Researcher: The target is UPF0180 protein BLi01634/BL05144 from Bacillus licheniformis.

Target sequence: MSKKIGIEQSLSDVEAALKEKGYEVVTMKTEDDAKGCDCCVVTGLDTDMLGISDTMTGASVIQATGLTADEICQQVEQKLQ

Starting minibinder: HNYYVMFYLFMKRLKKKLKKAKKNGEKAMKKVVKEMKKEFKELFKDAPDKDKMVKLFEKNSKKIIKSL

Structure prediction before any mutation:
């Protein structure tokens, strides 16, 4: 099963690691780039930003700050079980 | 679809535009919000809770403006 992972710009180490695991990786330049993604890796997540708790029920989002590429891959795998 | 991330990215872009428009005054900022609200509605037209997301757009736009 091929899953599509969206990443914010400048996460090249994460991109390489995810592609090695067989994921399709898209660099998210616009909002449309996130549409088809099963999981998104972002750098500046504001945890209380939007108050969209119902919409967040299906969201798979990982904050990359402070994590290695391997740790991010592990979280992606957990989110997509 | 990952509408949460789409919303996150959209609001980041809105904040950038509002920071730029602030130099040109309150009227310019209102114009940015009005134009981006139209874009928001088109981008999220197929979202399950479109009306709720429009309300969240407006609420978060006001929050961003207050923080500038």
């Amino acid at each position: 099963m091929s899953k599509k992972i969206g990443i914010e710009q400048s996460l090249s180490d994460v991109e390489a690691a995810l592609k090695e695991k067989g994921y399709e990786v898209v660099t998210m330049k616009t909002e449309d780039d996130a549409k088809g993604c099963d999981c998104c890796v972002v750098t500046g997540l504001d945890t209380d930003m939007l108050g969209i708790s119902d919409t967040m029920t299906g969201a798979s989002v990982i904050q990359a700050t402070g994590l290695t590429a391997d740790e991010i891959c592990q979280q992606v795998e957990q989110k997509l079980q | 679809h990952n509408y949460y991330v789409m919303f996150y990215l959209f609001m980041k872009r809105l904040k950038k535009k509002l920071k730029k428009a602030k130099k040109n005054g309150e009227k310019a900022m209102k114009k940015v919000v009005k134009e981006m609200k139209k874009e928001f509605k088109e981008l999220f037209k197929d979202a399950p809770d479109k009306d709720k997301m429009v309300k969240l757009f407006e609420k978060n736009s006001k929050k961003i403006i207050k923080s500038l």

Modeller: All structures and outcomes here are computed predictions, with no laboratory measurement behind them.

Researcher: The first mutant makes the binder edits N2->Q, K12->Y and K52->Y. What happens?

Modeller: Binder K12, in helix 1, forms a salt bridge with target E8. N2 only grazes the target around A34, and K52 has no stable contact. Predicted binding is reduced, and the mutant cannot be placed reliably on the target. Losing the charge pair is a plausible cause, though the edits are not separated.

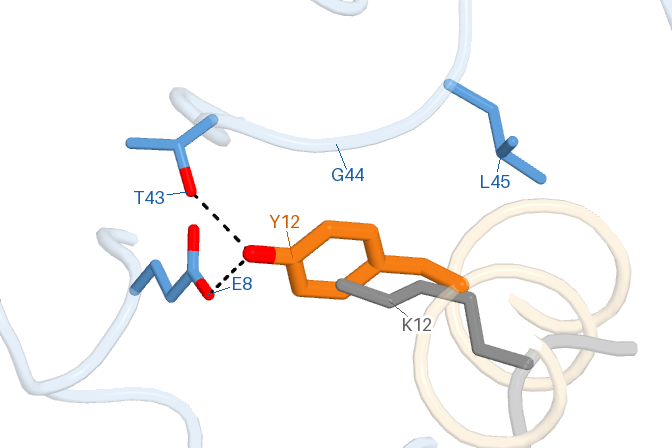
Binder edit K12->Y beside target E8, T43, G44 and L45, with the old side chain gray, the new one orange and target residues blue. Only one of the repeated predictions is pictured each time, with dashes for its possible hydrogen bonds; the text counts only contacts that most of the models share.

Researcher: What about H1->E, N2->A and N60->F?

Modeller: Binder H1 rests against target K35, next to the loosely engaged N2, while N60 in helix 3 hydrogen-bonds to the backbone of target L50. Predicted binding is essentially unchanged. The binder shifts: A2 meets target A34 and K35, F60 meets target G51 and I52, and E1 finds no lasting partner. New packing may offset the lost contacts.

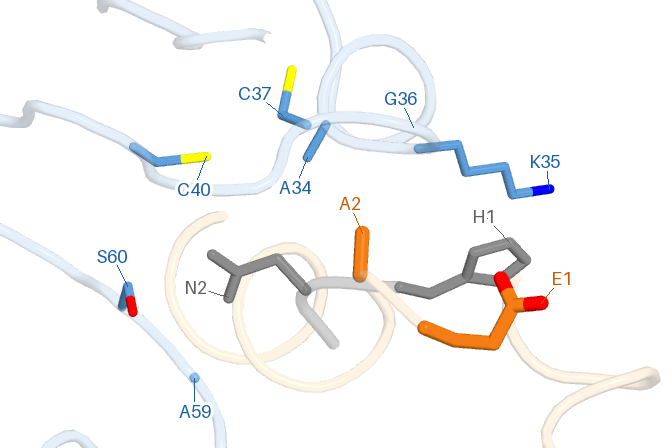
Binder edits N2->A and H1->E near target A34, K35, C37 and C40.

Researcher: And M6->T, L43->K and L56->Y?

Modeller: Binder M6 touches target E31 and K35, L43 in helix 2 touches E31, and L56 in helix 3 touches target I52. The predicted effect is neutral. In a shifted pose, K43 forms salt bridges with target E31 and D32, and Y56 hydrogen-bonds to target D46. However, T6 lacks the K35 contact and binder M11 leaves target M49, so gains and losses may cancel.

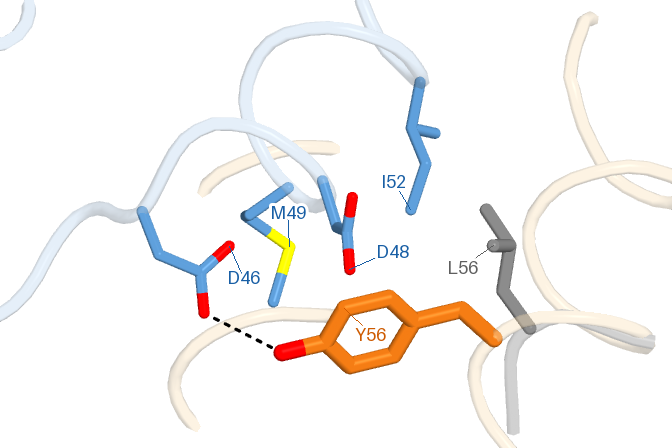
Binder edit L56->Y with target D46, D48, M49 and I52, the old binder overlaid on the new pose.

Researcher: How do V5->D, L9->Y and M53->N fare?

Modeller: In binder helix 1, V5 sits against target M28, A34 and C40, and L9 against M28 and E31. Binder M53 has no consistent partner. The modelled interface deteriorates, leaving no trustworthy pose. A charged aspartate probably suits that nonpolar patch poorly, and tyrosine may crowd it, but neither can be singled out.

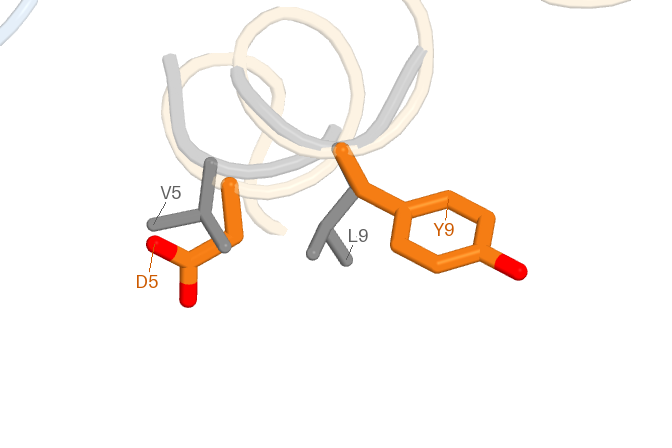
Binder edits V5->D and L9->Y, with the old binder overlaid on the new pose and no target residue near enough to draw.

Researcher: What do Y4->P and L43->M do?

Modeller: Binder Y4, early in helix 1, lies against target I52, M56, A59 and V61, and L43 against target E31. The predicted effect is slightly positive, and this becomes the working design. P4 retains the M56 and A59 contacts, and M43 still touches E31. Proline is often tolerated in a helix's first turn, but the contacts do not explain the gain or show which edit supplies it.

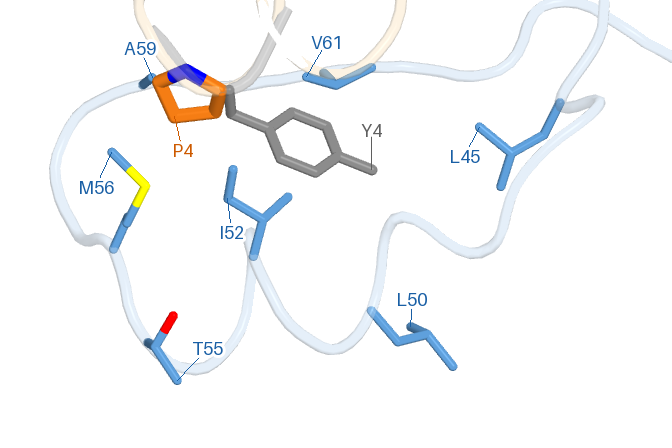
Binder edit Y4->P among target I52, T55, M56, A59 and V61.

Researcher: What about M53->Y alone?

Modeller: Binder M53, in helix 3, makes no sustained contact with the target. This edit is predicted to strengthen binding and joins the working design. Y53 reaches target T55, while binder V5 gains target M56 and binder Y8 gains target I52. The larger ring may help seat the binder along this stretch.

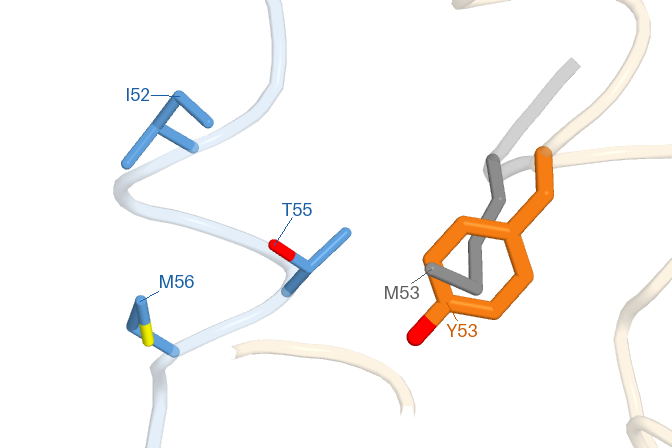
Binder edit M53->Y near target I52, T55 and M56.

Researcher: How does the mutant with Y8->G and K12->I compare?

Modeller: Binder Y8 nestles among target V42, G44, I52 and M56, hydrogen-bonding to target E8 and the G44 backbone. Binder K12 pairs with that same glutamate. Predicted binding is sharply reduced, and no dependable pose emerges. Glycine removes the ring and tends to destabilize helices, while isoleucine removes the charge, so either or both could be responsible.

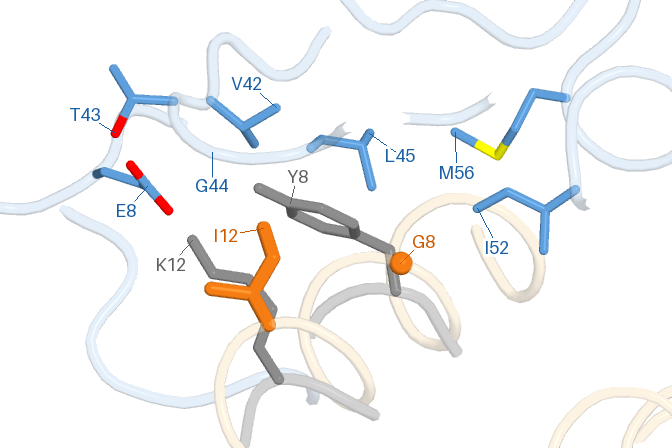
Binder edits Y8->G and K12->I with target E8, V42, G44, I52 and M56.

Researcher: And K17->E, K30->L and K59->L?

Modeller: Binder K17 in helix 1 and K30 in helix 2 have no regular target partners, and K59 in helix 3 just brushes target L50. Predicted binding stays about the same, so the edits are not kept. L59 settles against L50 and binder K15 forms a salt bridge with target D46, but binder V5 loses target M56, perhaps an even trade.

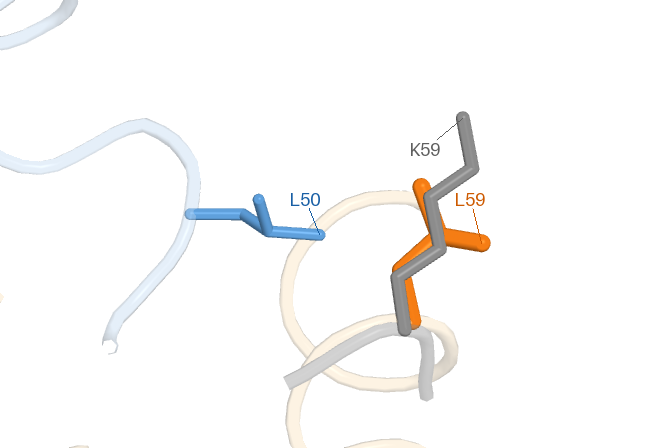
Binder edit K59->L beside target L50.

Researcher: What happens with Y53->N?

Modeller: Binder Y53 leans on target T55. The predicted effect is about neutral, and the working design keeps tyrosine. N53 loses that contact, while binder Y8 exchanges target G44 for T43, D46 and T47. That rearrangement may compensate, or the earlier gain may owe more to replacing methionine than to touching T55. Either way, a ring here does not appear essential.

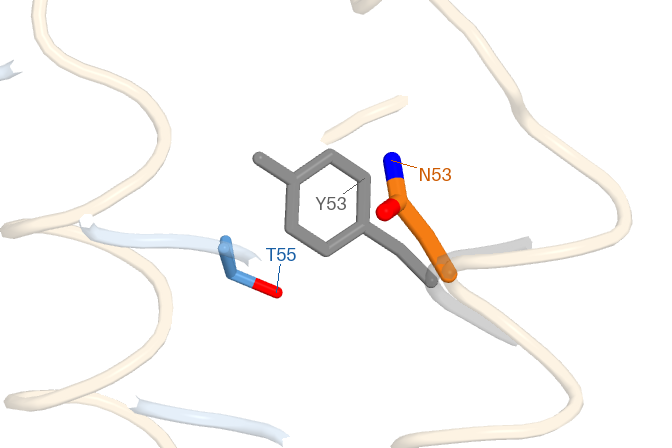
Binder edit Y53->N beside target T55.

Researcher: How about N2->Y, M11->V and M43->D?

Modeller: In the working design, N2 hydrogen-bonds to the backbone of target A34, M11 touches target M49, and M43 touches target E31. The predicted effect is negative. Y2 lies against target A34 and K35 without the hydrogen bond, V11 still reaches M49, and D43 comes close to target D32. Repulsion between those acids is a reasonable suspect, although the other edits may contribute.

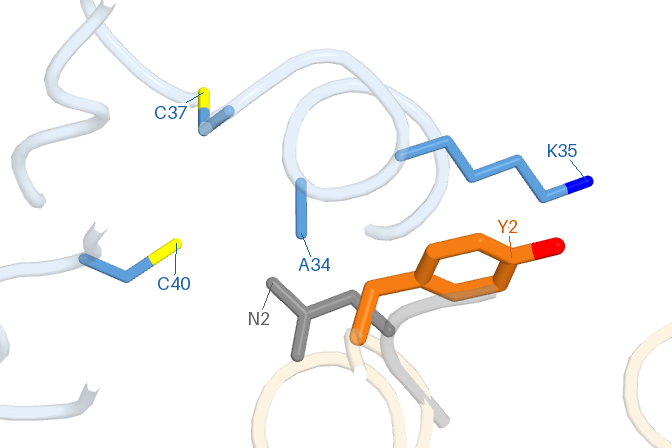
Binder edit N2->Y near target A34, K35, C37 and C40.

Researcher: What comes of Y8->L, F10->Y and K12->R?

Modeller: Binder Y8 supplies packing around target V42 and I52, plus hydrogen bonds to target E8 and G44. F10 contacts target E31, partly through a backbone hydrogen bond, and K12 pairs with target E8. Together the edits are predicted to weaken binding, and the binder's placement becomes uncertain. Leucine stays nonpolar and arginine stays positive, so shape or the Y8 hydroxyl may matter too, though F10->Y could share the blame.

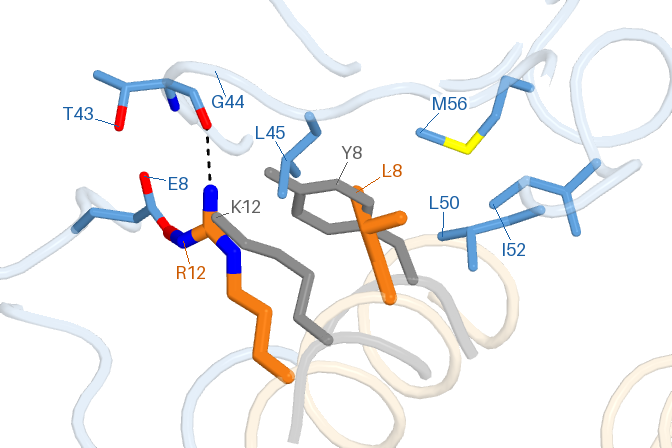
Binder edits Y8->L and K12->R with target E8, T43, G44, I52 and M56.

Researcher: And H1->S, K17->E and K59->L?

Modeller: Binder H1 now only skims target K35, K17 has no persistent contact, and K59 grazes target L50. Predicted binding is greatly improved, and all three edits enter the working design. S1 still skims K35, E17 remains unengaged, L59 rests on L50, and binder K15 pairs with target D46. The L59 and K15 contacts also appear in the neutral mutant that has K30->L in place of H1->S. That points to serine at position 1, or to keeping K30, but the contacts do not explain so large a gain.

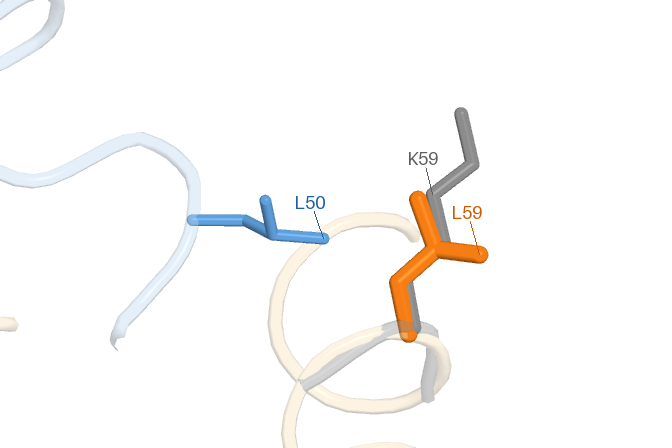
Binder edit K59->L next to target L50.

Researcher: What does L59->K do by itself?

Modeller: Binder L59 lies against target L50. Predicted binding is roughly unchanged, and leucine stays. K59 also lies against L50, presumably through its hydrocarbon stem. Binder S1 gains a hydrogen bond to the backbone of target K35, while binder K15 loses target D46. Neither the leucine nor that salt bridge therefore seems indispensable.

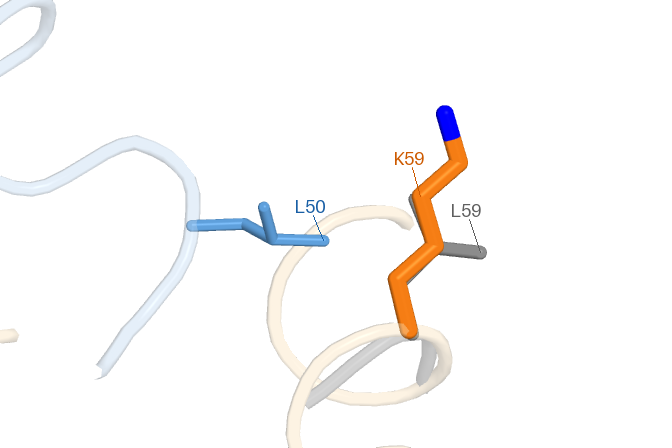
Binder edit L59->K next to target L50.

Researcher: How do S1->H, P4->Y and F40->L fare?

Modeller: Binder S1 lightly touches target K35, P4 sits against target T55, M56 and A59, and F40 in helix 2 has no stable target contact. The modelled interface deteriorates severely. H1 presses on K35 and Y4 hydrogen-bonds to the backbones of T55 and M56, but binder N2 loses its hold on target A34. The bulkier residues may displace the binder's N-terminus, or F40->L may disturb its fold; this mutant cannot distinguish the two.

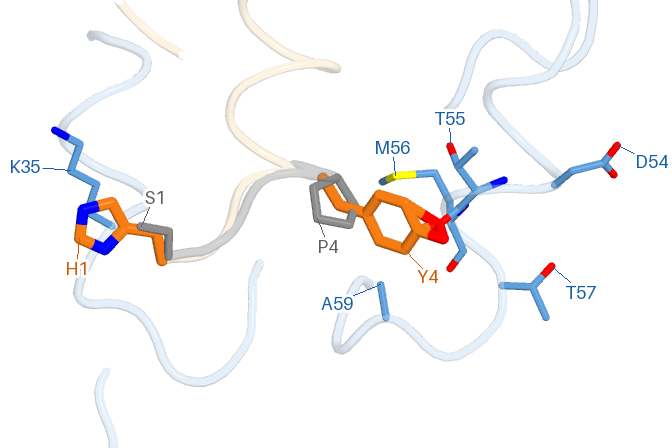
Binder edits P4->Y and S1->H with target K35, T55, M56 and A59.

Researcher: Which design comes out best overall?

Modeller: It is the working design carrying H1->S, Y4->P, K17->E, L43->M, M53->Y and K59->L. Its predicted binding is much improved over the start, with moderate confidence in the modelled interface.

Final sequence: SNYPVMFYLFMKRLKKELKKAKKNGEKAMKKVVKEMKKEFKEMFKDAPDKDKYVKLFELNSKKIIKSL

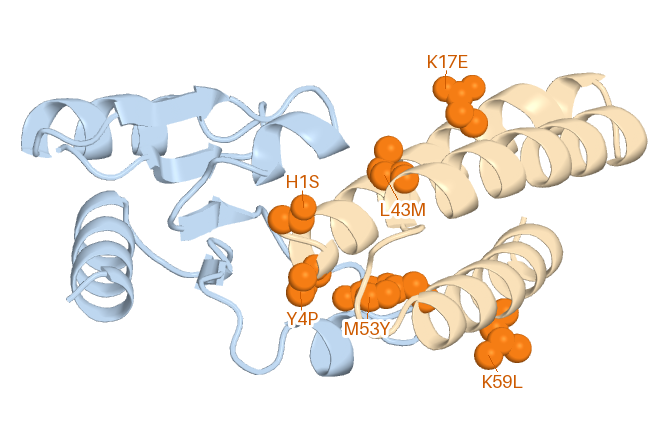
The whole final complex, with the target pale blue, the binder pale orange and side chains that differ from the start as orange spheres.

Researcher: So what does this target want from a binder?

Modeller: The predictions favor an interface carried by binder helix 1. Nonpolar V5 and L9 cover the patch around target M28, while F7 and M11 meet target I52 and M49. Binder Y8 combines ring packing with hydrogen bonds, and positive K12, R13 and K15 pair with target E8, E31 and the D46/D48 loop, respectively. Every mutant altering binder V5, Y8, L9 or K12 has weaker predicted binding, though none changes one of them alone.

At the edges, the predictions favor compact serine and proline at binder positions 1 and 4, an asparagine at 2 that can bond to the target backbone, and methionine at 43, all on evidence from combined edits. Binder position 53 accepts tyrosine or asparagine, and 59 accepts leucine or lysine against target L50. The changes to avoid appear to be an acid at binder position 5 or 43, facing the nonpolar patch or target E31 and D32, and giving up the binder's tyrosine and lysine beside target E8.